Side-chain choices in a minibinder against dUTP diphosphatase

The binder covers a patch of strands and adjoining loops on dUTP diphosphatase, where nonpolar side chains lie among polar and charged groups. It is a helical minibinder of 76 residues. All structures and outcomes here come from computation, not from measurements of binding.

Target sequence: MEVKFKKLSDKAVVPTKAHSSDAGFDLTATRVTSEVNECGQFVLVYHTDLAMEIPDGYVGLIFPRSSISKKSLYQTNAVAVIDSNYRGEIIVKYKNTTGDSIPAVYNLGDKFAQLIIMPYPAIEFVEAEELSESDRGEGGFGSTDKETNTENEAKDASTSVE

Starting binder sequence: GKYNRTAKQLHEIIERAIKEAVKEFNVLPDFSGEEQADILAVFFNPFAAKLNELSEEEIKEAMRAYVKRIAELKAQ

This is the structural model for those sequences.
Amino acid sequence: MEVKFKKLSDKAVVPTKAHSSDAGFDLTATRVTSEVNECGQFVLVYHTDLAMEIPDGYVGLIFPRSSISKKSLYQTNAVAVIDSNYRGEIIVKYKNTTGDSIPAVYNLGDKFAQLIIMPYPAIEFVEAEELSESDRGEGGFGSTDKETNTENEAKDASTSVE
Amino acid sequence: GKYNRTAKQLHEIIERAIKEAVKEFNVLPDFSGEEQADILAVFFNPFAAKLNELSEEEIKEAMRAYVKRIAELKAQ
């Protein structure tokens, strides 16, 4: 599948994979700016100088790289959703994780984020009064990691007669 | 507070003050002076209400002290 891209400056770098088996394409930092959000917070903006034409039926998802664990940053819009009709610059916004410390940030030329482009199904939500039974039921957040005591109500009812 | 500046107005004052300070203390040499000001403004963690107690000149001195402190930490 081809994805058209446009370089918005001569500094822009085409997204690359480190290995052919990787799902993510690395984004390269070309410029850093800052802004104030609607909550009055200062936000760091990393620029790629790239715009893309993602095909209809596909979405771009921007994830942090594992190297972010070594930075004083978190991606404020994680995971970033890039719709197929978006033609603006691909940017990533960060807040700091610490105050009043030496900034540990990505340098210009660093691969600072990764892009996955994937198909998504057409979905119609249908309200239901009941859902089918499953092994997990209403469980979540590791509910299947521990054995649960299961009430054996049917045992008592089946032994009594009916 | 003593002054009634918006977060955007404070951001501009802070960035200008840091941009001057990085001429003296080049703490992020891989970045331009303007980029250093953008980065350092985000990493400066004051409450906005406290800054609205300060004049622009007082903010300039606070930003110079902040950038100087970063320079001292990096020299260790």
């Amino acid at each position: 599948m081809e994805v058209k891209f446009k370089k918005l400056s001569d500094k822009a770098v085409v997204p690359t994979k480190a290995h052919s088996s990787d799902a993510g394409f690395d984004l390269t930092a070309t410029r850093v700016t800052s802004e104030v959000n609607e909550c009055g917070q200062f936000v760091l903006v990393y620029h790629t100088d790239l715009a893309m034409e993602i095909p209809d039926g596909y979405v771009g998802l921007i994830f942090p790289r594992s190297s972010i664990s070594k930075k004083s940053l978190y991606q404020t819009n994680a995971v970033a959703v890039i719709d197929s009709n978006y033609r603006g610059e691909i940017i990533v916004k960060y807040k700091n994780t610490t105050g009043d410390s030496i900034p540990a940030v990505y340098n210009l030329g660093d691969k600072f984020a990764q892009l996955i482009i994937m198909p998504y199904p057409a979905i119609e939500f249908v309200e239901a009064e009941e859902l089918s039974e499953s092994d997990r039921g209403e469980g979540g957040f590791g509910s299947t990691d521990k054995e649960t005591n299961t009430e054996n109500e049917a045992k008592d009812a089946s032994t009594s007669v009916e | 507070g003593k002054y009634n500046r918006t977060a955007k107005q404070l951001h501009e004052i802070i960035e200008r003050a840091i941009k001057e300070a990085v001429k003296e203390f080049n703490v992020l040499p891989d970045f331009s002076g303007e980029e250093q000001a953008d980065i350092l403004a985000v990493f400066f963690n004051p409450f906005a209400a406290k800054l609205n107690e300060l004049s622009e000149e007082e903010i300039k001195e606070a930003m110079r002290a902040y950038v100087k402190r970063i320079a001292e930490l990096k020299a260790q």

Each mutant is made from the running best, initially the starting design, and compared with it. Substitutions are always in the binder.

1. Q: V42 on binder helix 2 rests against target F42, V43 and L44, and its backbone hydrogen-bonds to target N96. What does V42D do? A: Predicted binding is much weaker, and no reliable pose emerges. Burying a charge among nonpolar side chains is probably costly.

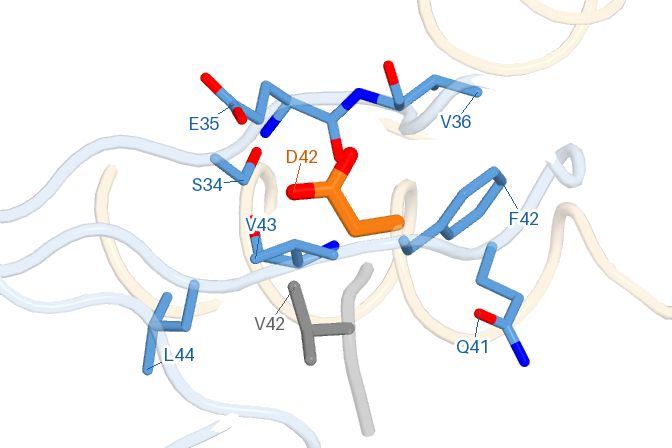
V42D laid onto the earlier pose, with the old side chain gray, the new one orange and target residues, including F42, V43 and L44, blue. Throughout, dashed lines are the polar contacts of just the one model drawn; the text counts only contacts that most of the models share.

2. Q: Binder E35 on helix 2 grazes target R31, V32 and L108, while I70 on helix 3 grazes target S101, I102 and P103. How does E35S with I70W fare? A: Predicted affinity is far lower. With no dependable pose and both changes made together, neither can be singled out.

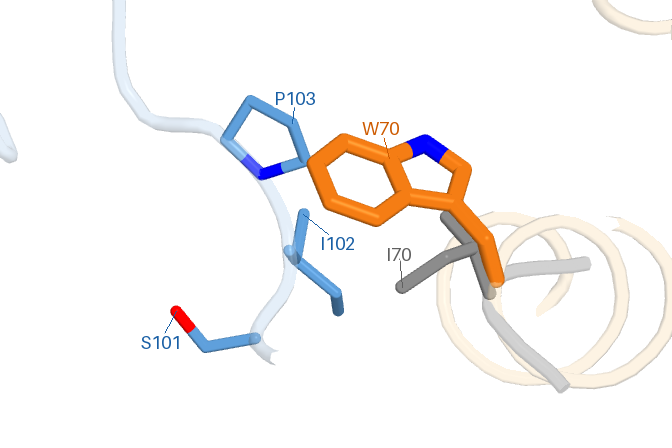
I70W laid onto the earlier pose beside target S101, I102 and P103.

3. Q: Binder loop residue F31 lies against target V105, N107 and L108; D38 on helix 2 touches target T33 and hydrogen-bonds to S34. What follows from F31W with D38E? A: Predicted affinity is essentially unchanged, so the starting design stays. W31 hydrogen-bonds to the target Y106 backbone and E38 keeps the bonds to target S34, but binder H11 loses its own. Gains and losses may cancel.

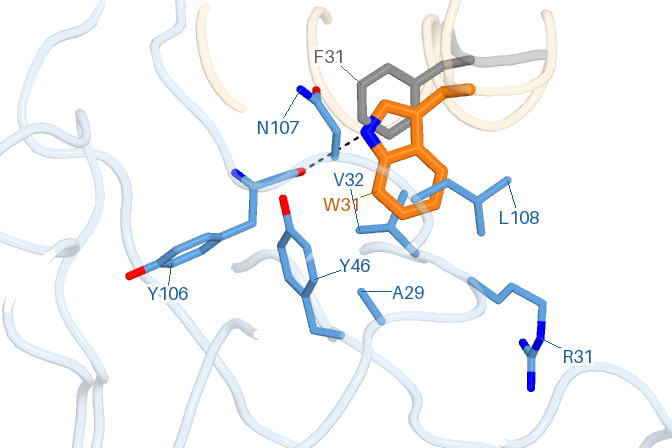
F31W among target R31, V32, Y46, Y106, N107 and L108.

4. Q: F47 on binder helix 2 has no steady contact with the target. What is the effect of F47Y? A: The mutant is predicted to bind more tightly and becomes the running best. Y47 reaches target G99 and binder N45 meets target F42, although backbone hydrogen bonds to target N96 and D100 disappear. The added hydroxyl may suit this exposed loop edge.

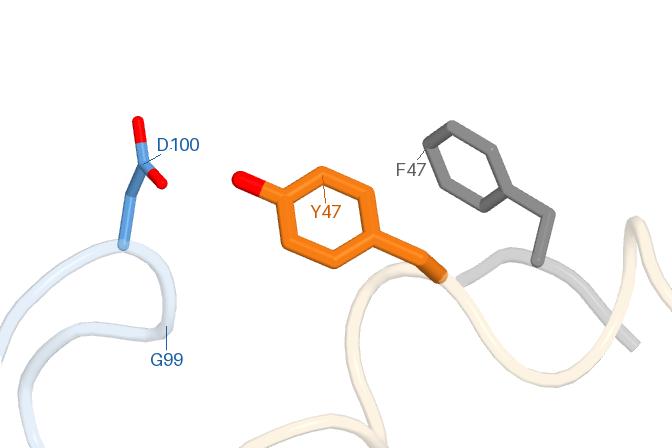
F47Y near target G99 and D100, with the old binder laid onto the new pose.

5. Q: H11 on binder helix 1 hydrogen-bonds to target S34 and touches target E35, V36 and F42; L40 on helix 2 meets target P103. What happens with H11I and L40Y? A: This is expected to be a much weaker binder, and its placement is uncertain. Isoleucine cannot supply histidine's hydrogen bond, but crowding by tyrosine could also contribute.

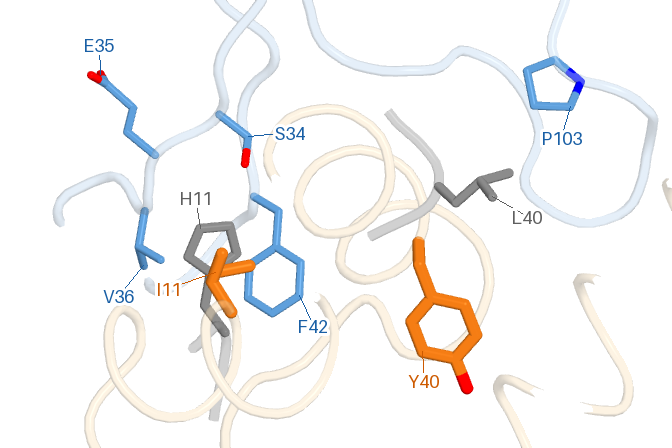
H11I and L40Y laid onto the earlier pose near target S34, V36, F42 and P103.

6. Q: I14 on binder helix 1 leans on target F42. How does I14K compare? A: Predicted binding is weaker. Lysine scarcely reaches that ring, and binder N45 loses contact with it too. A branched nonpolar side chain probably covers the aromatic surface better.

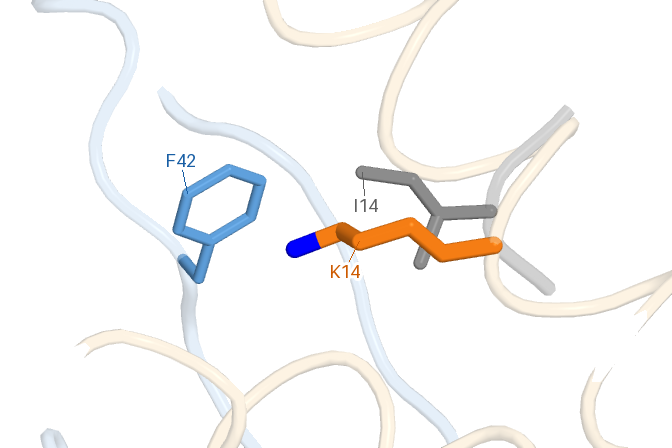
I14K beside target F42.

7. Q: F43 on binder helix 2 sits among target S72, L73, N96, P103 and V105. What does F43L do? A: Predicted affinity is much lower. Leucine adds a backbone hydrogen bond to target N96 but packs against only N96 and P103, suggesting that it fills this site poorly compared with the ring.

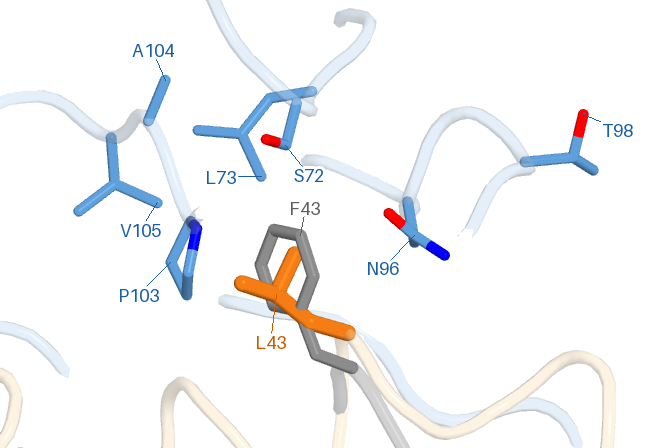
F43L among target S72, L73, N96, P103 and V105.

8. Q: Binder E35 lightly brushes target R31, V32 and L108. What comes of E35Q? A: The predicted effect is negative, even though glutamine settles against target V32. Its shape is similar but it is neutral, so an attraction to target R31 may be lost.

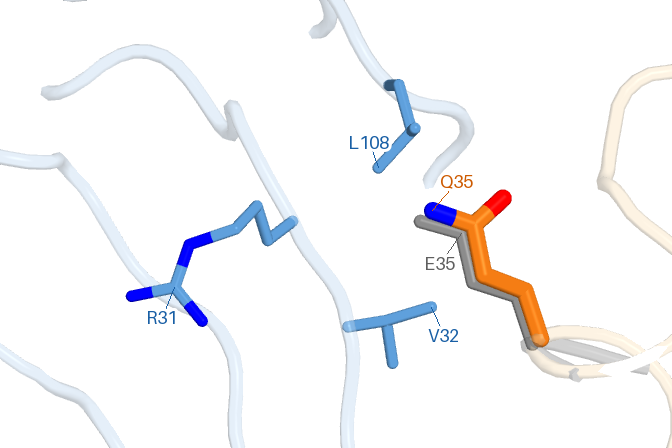
E35Q near target R31, V32 and L108.

9. Q: A7 on binder helix 1 touches target G40. How does A7V fare? A: It is predicted to bind more weakly. Valine keeps that contact and adds target V36, so the contacts do not explain the result.

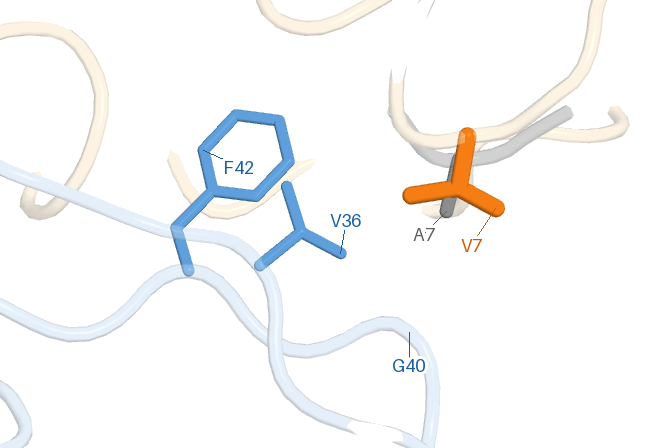
A7V beside target V36, G40 and F42.

10. Q: E15 on binder helix 1 hydrogen-bonds to target S34. What is the effect of E15K? A: Predicted affinity is higher, and E15K joins F47Y in the running best. Lysine only skims target S34, so direct contact offers no explanation. Reversing the charge may help near acidic target residues such as E35.

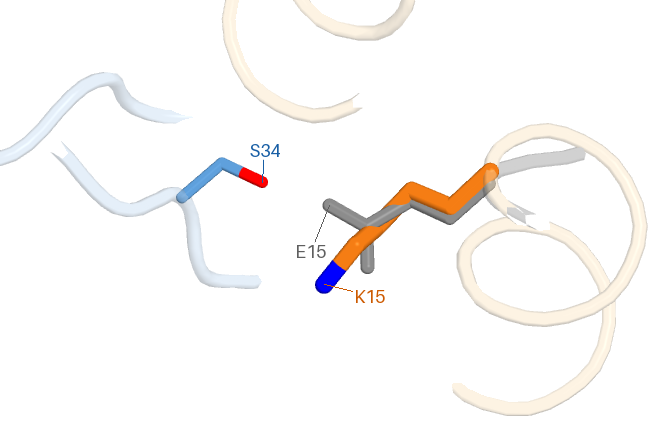
E15K beside target S34.

11. Q: Binder V42 now contacts target F42, V43, L44 and N96. What does V42F do? A: Predicted binding is far weaker. The ring additionally reaches target L73, Y94 and K95, while binder L40 leaves target P103. Accommodating it may shift the helix unfavorably, though the contacts hardly account for so large a drop.

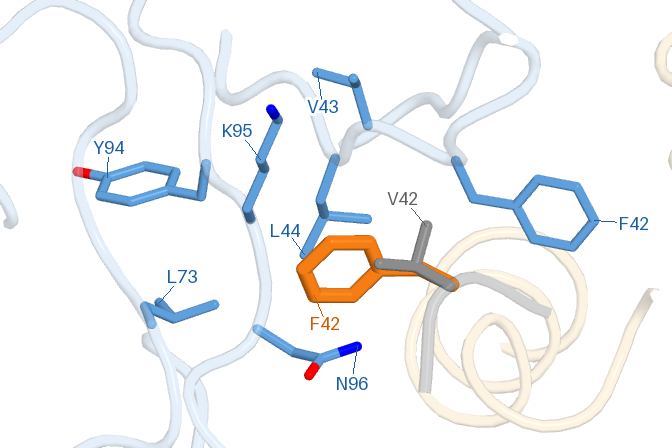
V42F among target F42, L44, L73, Y94 and N96.

12. Q: Binder F43 spans target S72, L73, N96, P103 and V105. What happens with F43S? A: The mutant is expected to be a weaker binder. Serine hydrogen-bonds to target N96, and binder N45 and Y66 pick up target Q41 and D100, respectively. These gains apparently fail to replace the ring's packing.

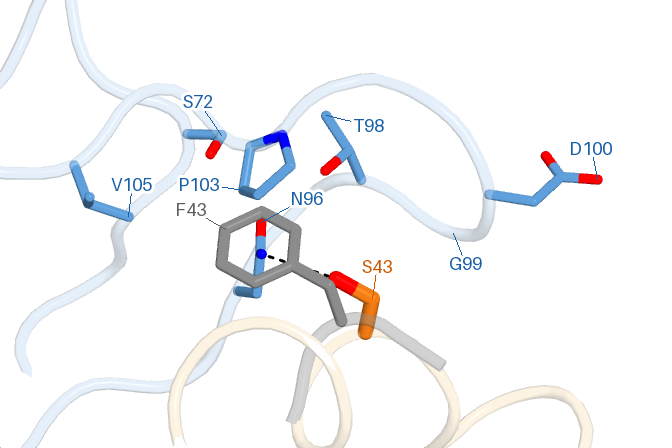
F43S near target S72, N96, P103 and V105.

13. Q: Binder E35 sits just within reach of target R31, V32 and L108. How does E35F compare? A: The predicted effect is strongly negative. Phenylalanine lies more firmly against those residues, but that probably cannot compensate for removing an acid near target R31.

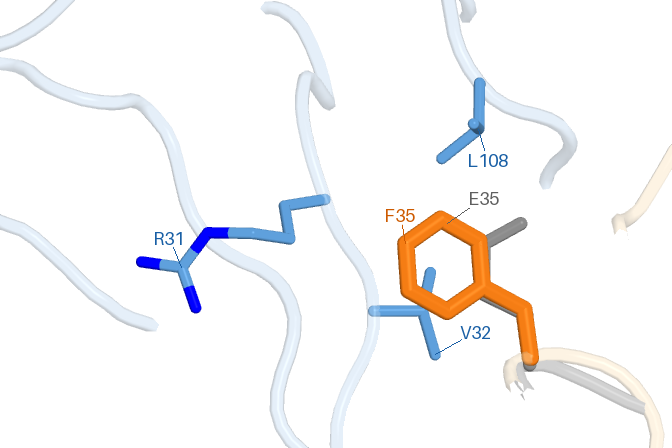
E35F beside target R31, V32 and L108.

14. Q: Binder loop residue P29 makes no lasting target contact, while V42 meets target F42, V43, L44 and N96. What follows from P29M with V42I? A: Predicted affinity is lower. M29 still has no steady partner, I42 adds target S34, and binder N45 loses a hydrogen bond to the target F42 backbone. Either altered packing or a looser loop could be responsible.

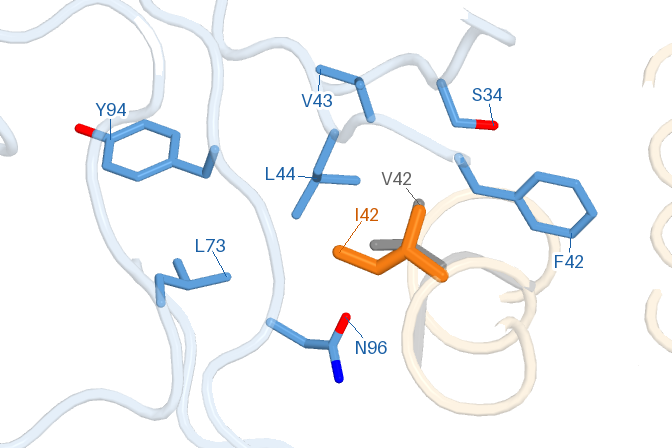
V42I among target S34, F42, V43, L44 and N96.

15. Q: Binder K15 skims target S34, and binder E35 skims target R31, V32 and L108. What do K15R and E35Y do together? A: The mutant is predicted to bind much more weakly. R15 remains marginal, while Y35 presses against the glutamate's former neighbors. The resemblance to E35F points toward position 35, although K15R is not tested alone.

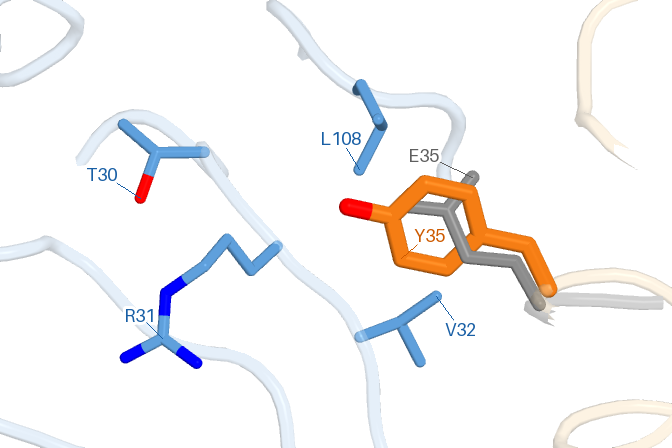
E35Y near target T30, R31, V32 and L108.

16. Q: Binder E35 borders target R31, V32 and L108, and binder V42 rests on target F42, V43, L44 and N96. How does E35L with V42F fare? A: Predicted binding is much weaker, with no trustworthy pose. This fits the results for V42F alone and for other replacements of the glutamate.

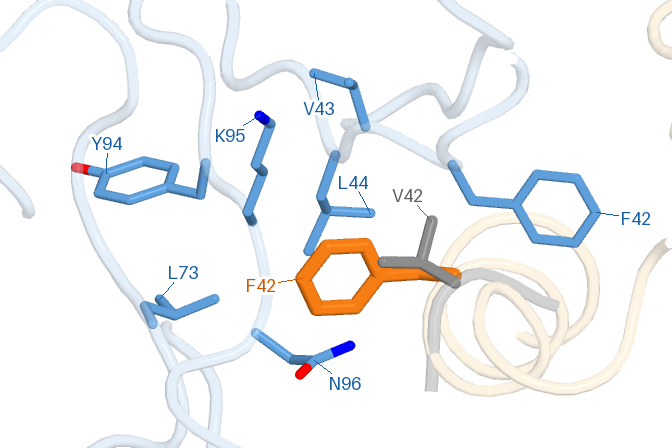
V42F laid onto the earlier pose among target F42, L44, L73 and N96.

17. Q: On binder helix 2, V42 touches target F42, V43, L44 and N96, while N45 touches target F42 and hydrogen-bonds to its backbone. What happens with V42W and N45G? A: Predicted binding is stronger, making this the running best. W42 extends to target S72, L73, K95 and V105 and hydrogen-bonds to the target Y94 backbone. G45 only grazes target F42, and binder F43 shifts toward target S101. Tryptophan's ring NH offers a bond that phenylalanine cannot, and glycine may make room, but their contributions are not separated.

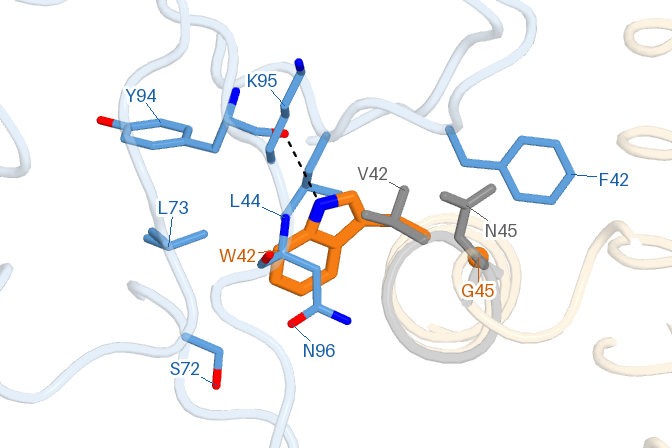
V42W and N45G among target F42, L44, S72, L73, Y94 and N96.

The overall best is mutant 17, which carries E15K, V42W, N45G and F47Y. Its predicted affinity is far higher than the starting design's, and its interface is modelled with confidence.

Final binder sequence: GKYNRTAKQLHEIIKRAIKEAVKEFNVLPDFSGEEQADILAWFFGPYAAKLNELSEEEIKEAMRAYVKRIAELKAQ

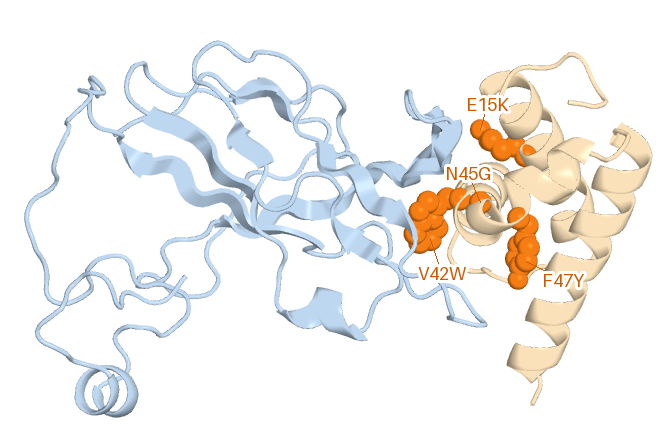
The whole final complex, with the target pale blue, the binder pale orange and side chains that differ from the start as orange spheres.

The predictions favor an aromatic center on binder helix 2: W42, paired with G45, reaching target L44, L73 and Y94, and F43 against the target loop from D100 to P103. Binder H11 and D38 supply hydrogen bonds to target S34. Nonpolar side chains surround them, with binder I14 on target F42, binder F31 and I39 on target V32 and V105, and binder L73 on target I102. At the binder's edges, the predictions prefer lysine at 15, glutamate at 35 and tyrosine at 47.

They disfavor aspartate or a lone change to phenylalanine at binder position 42, lysine at 14, valine at 7, and loss of the ring at 43 or the acid at 35. Extra contact alone is a poor guide here, since several mutants touch more of the target yet are predicted to bind more weakly.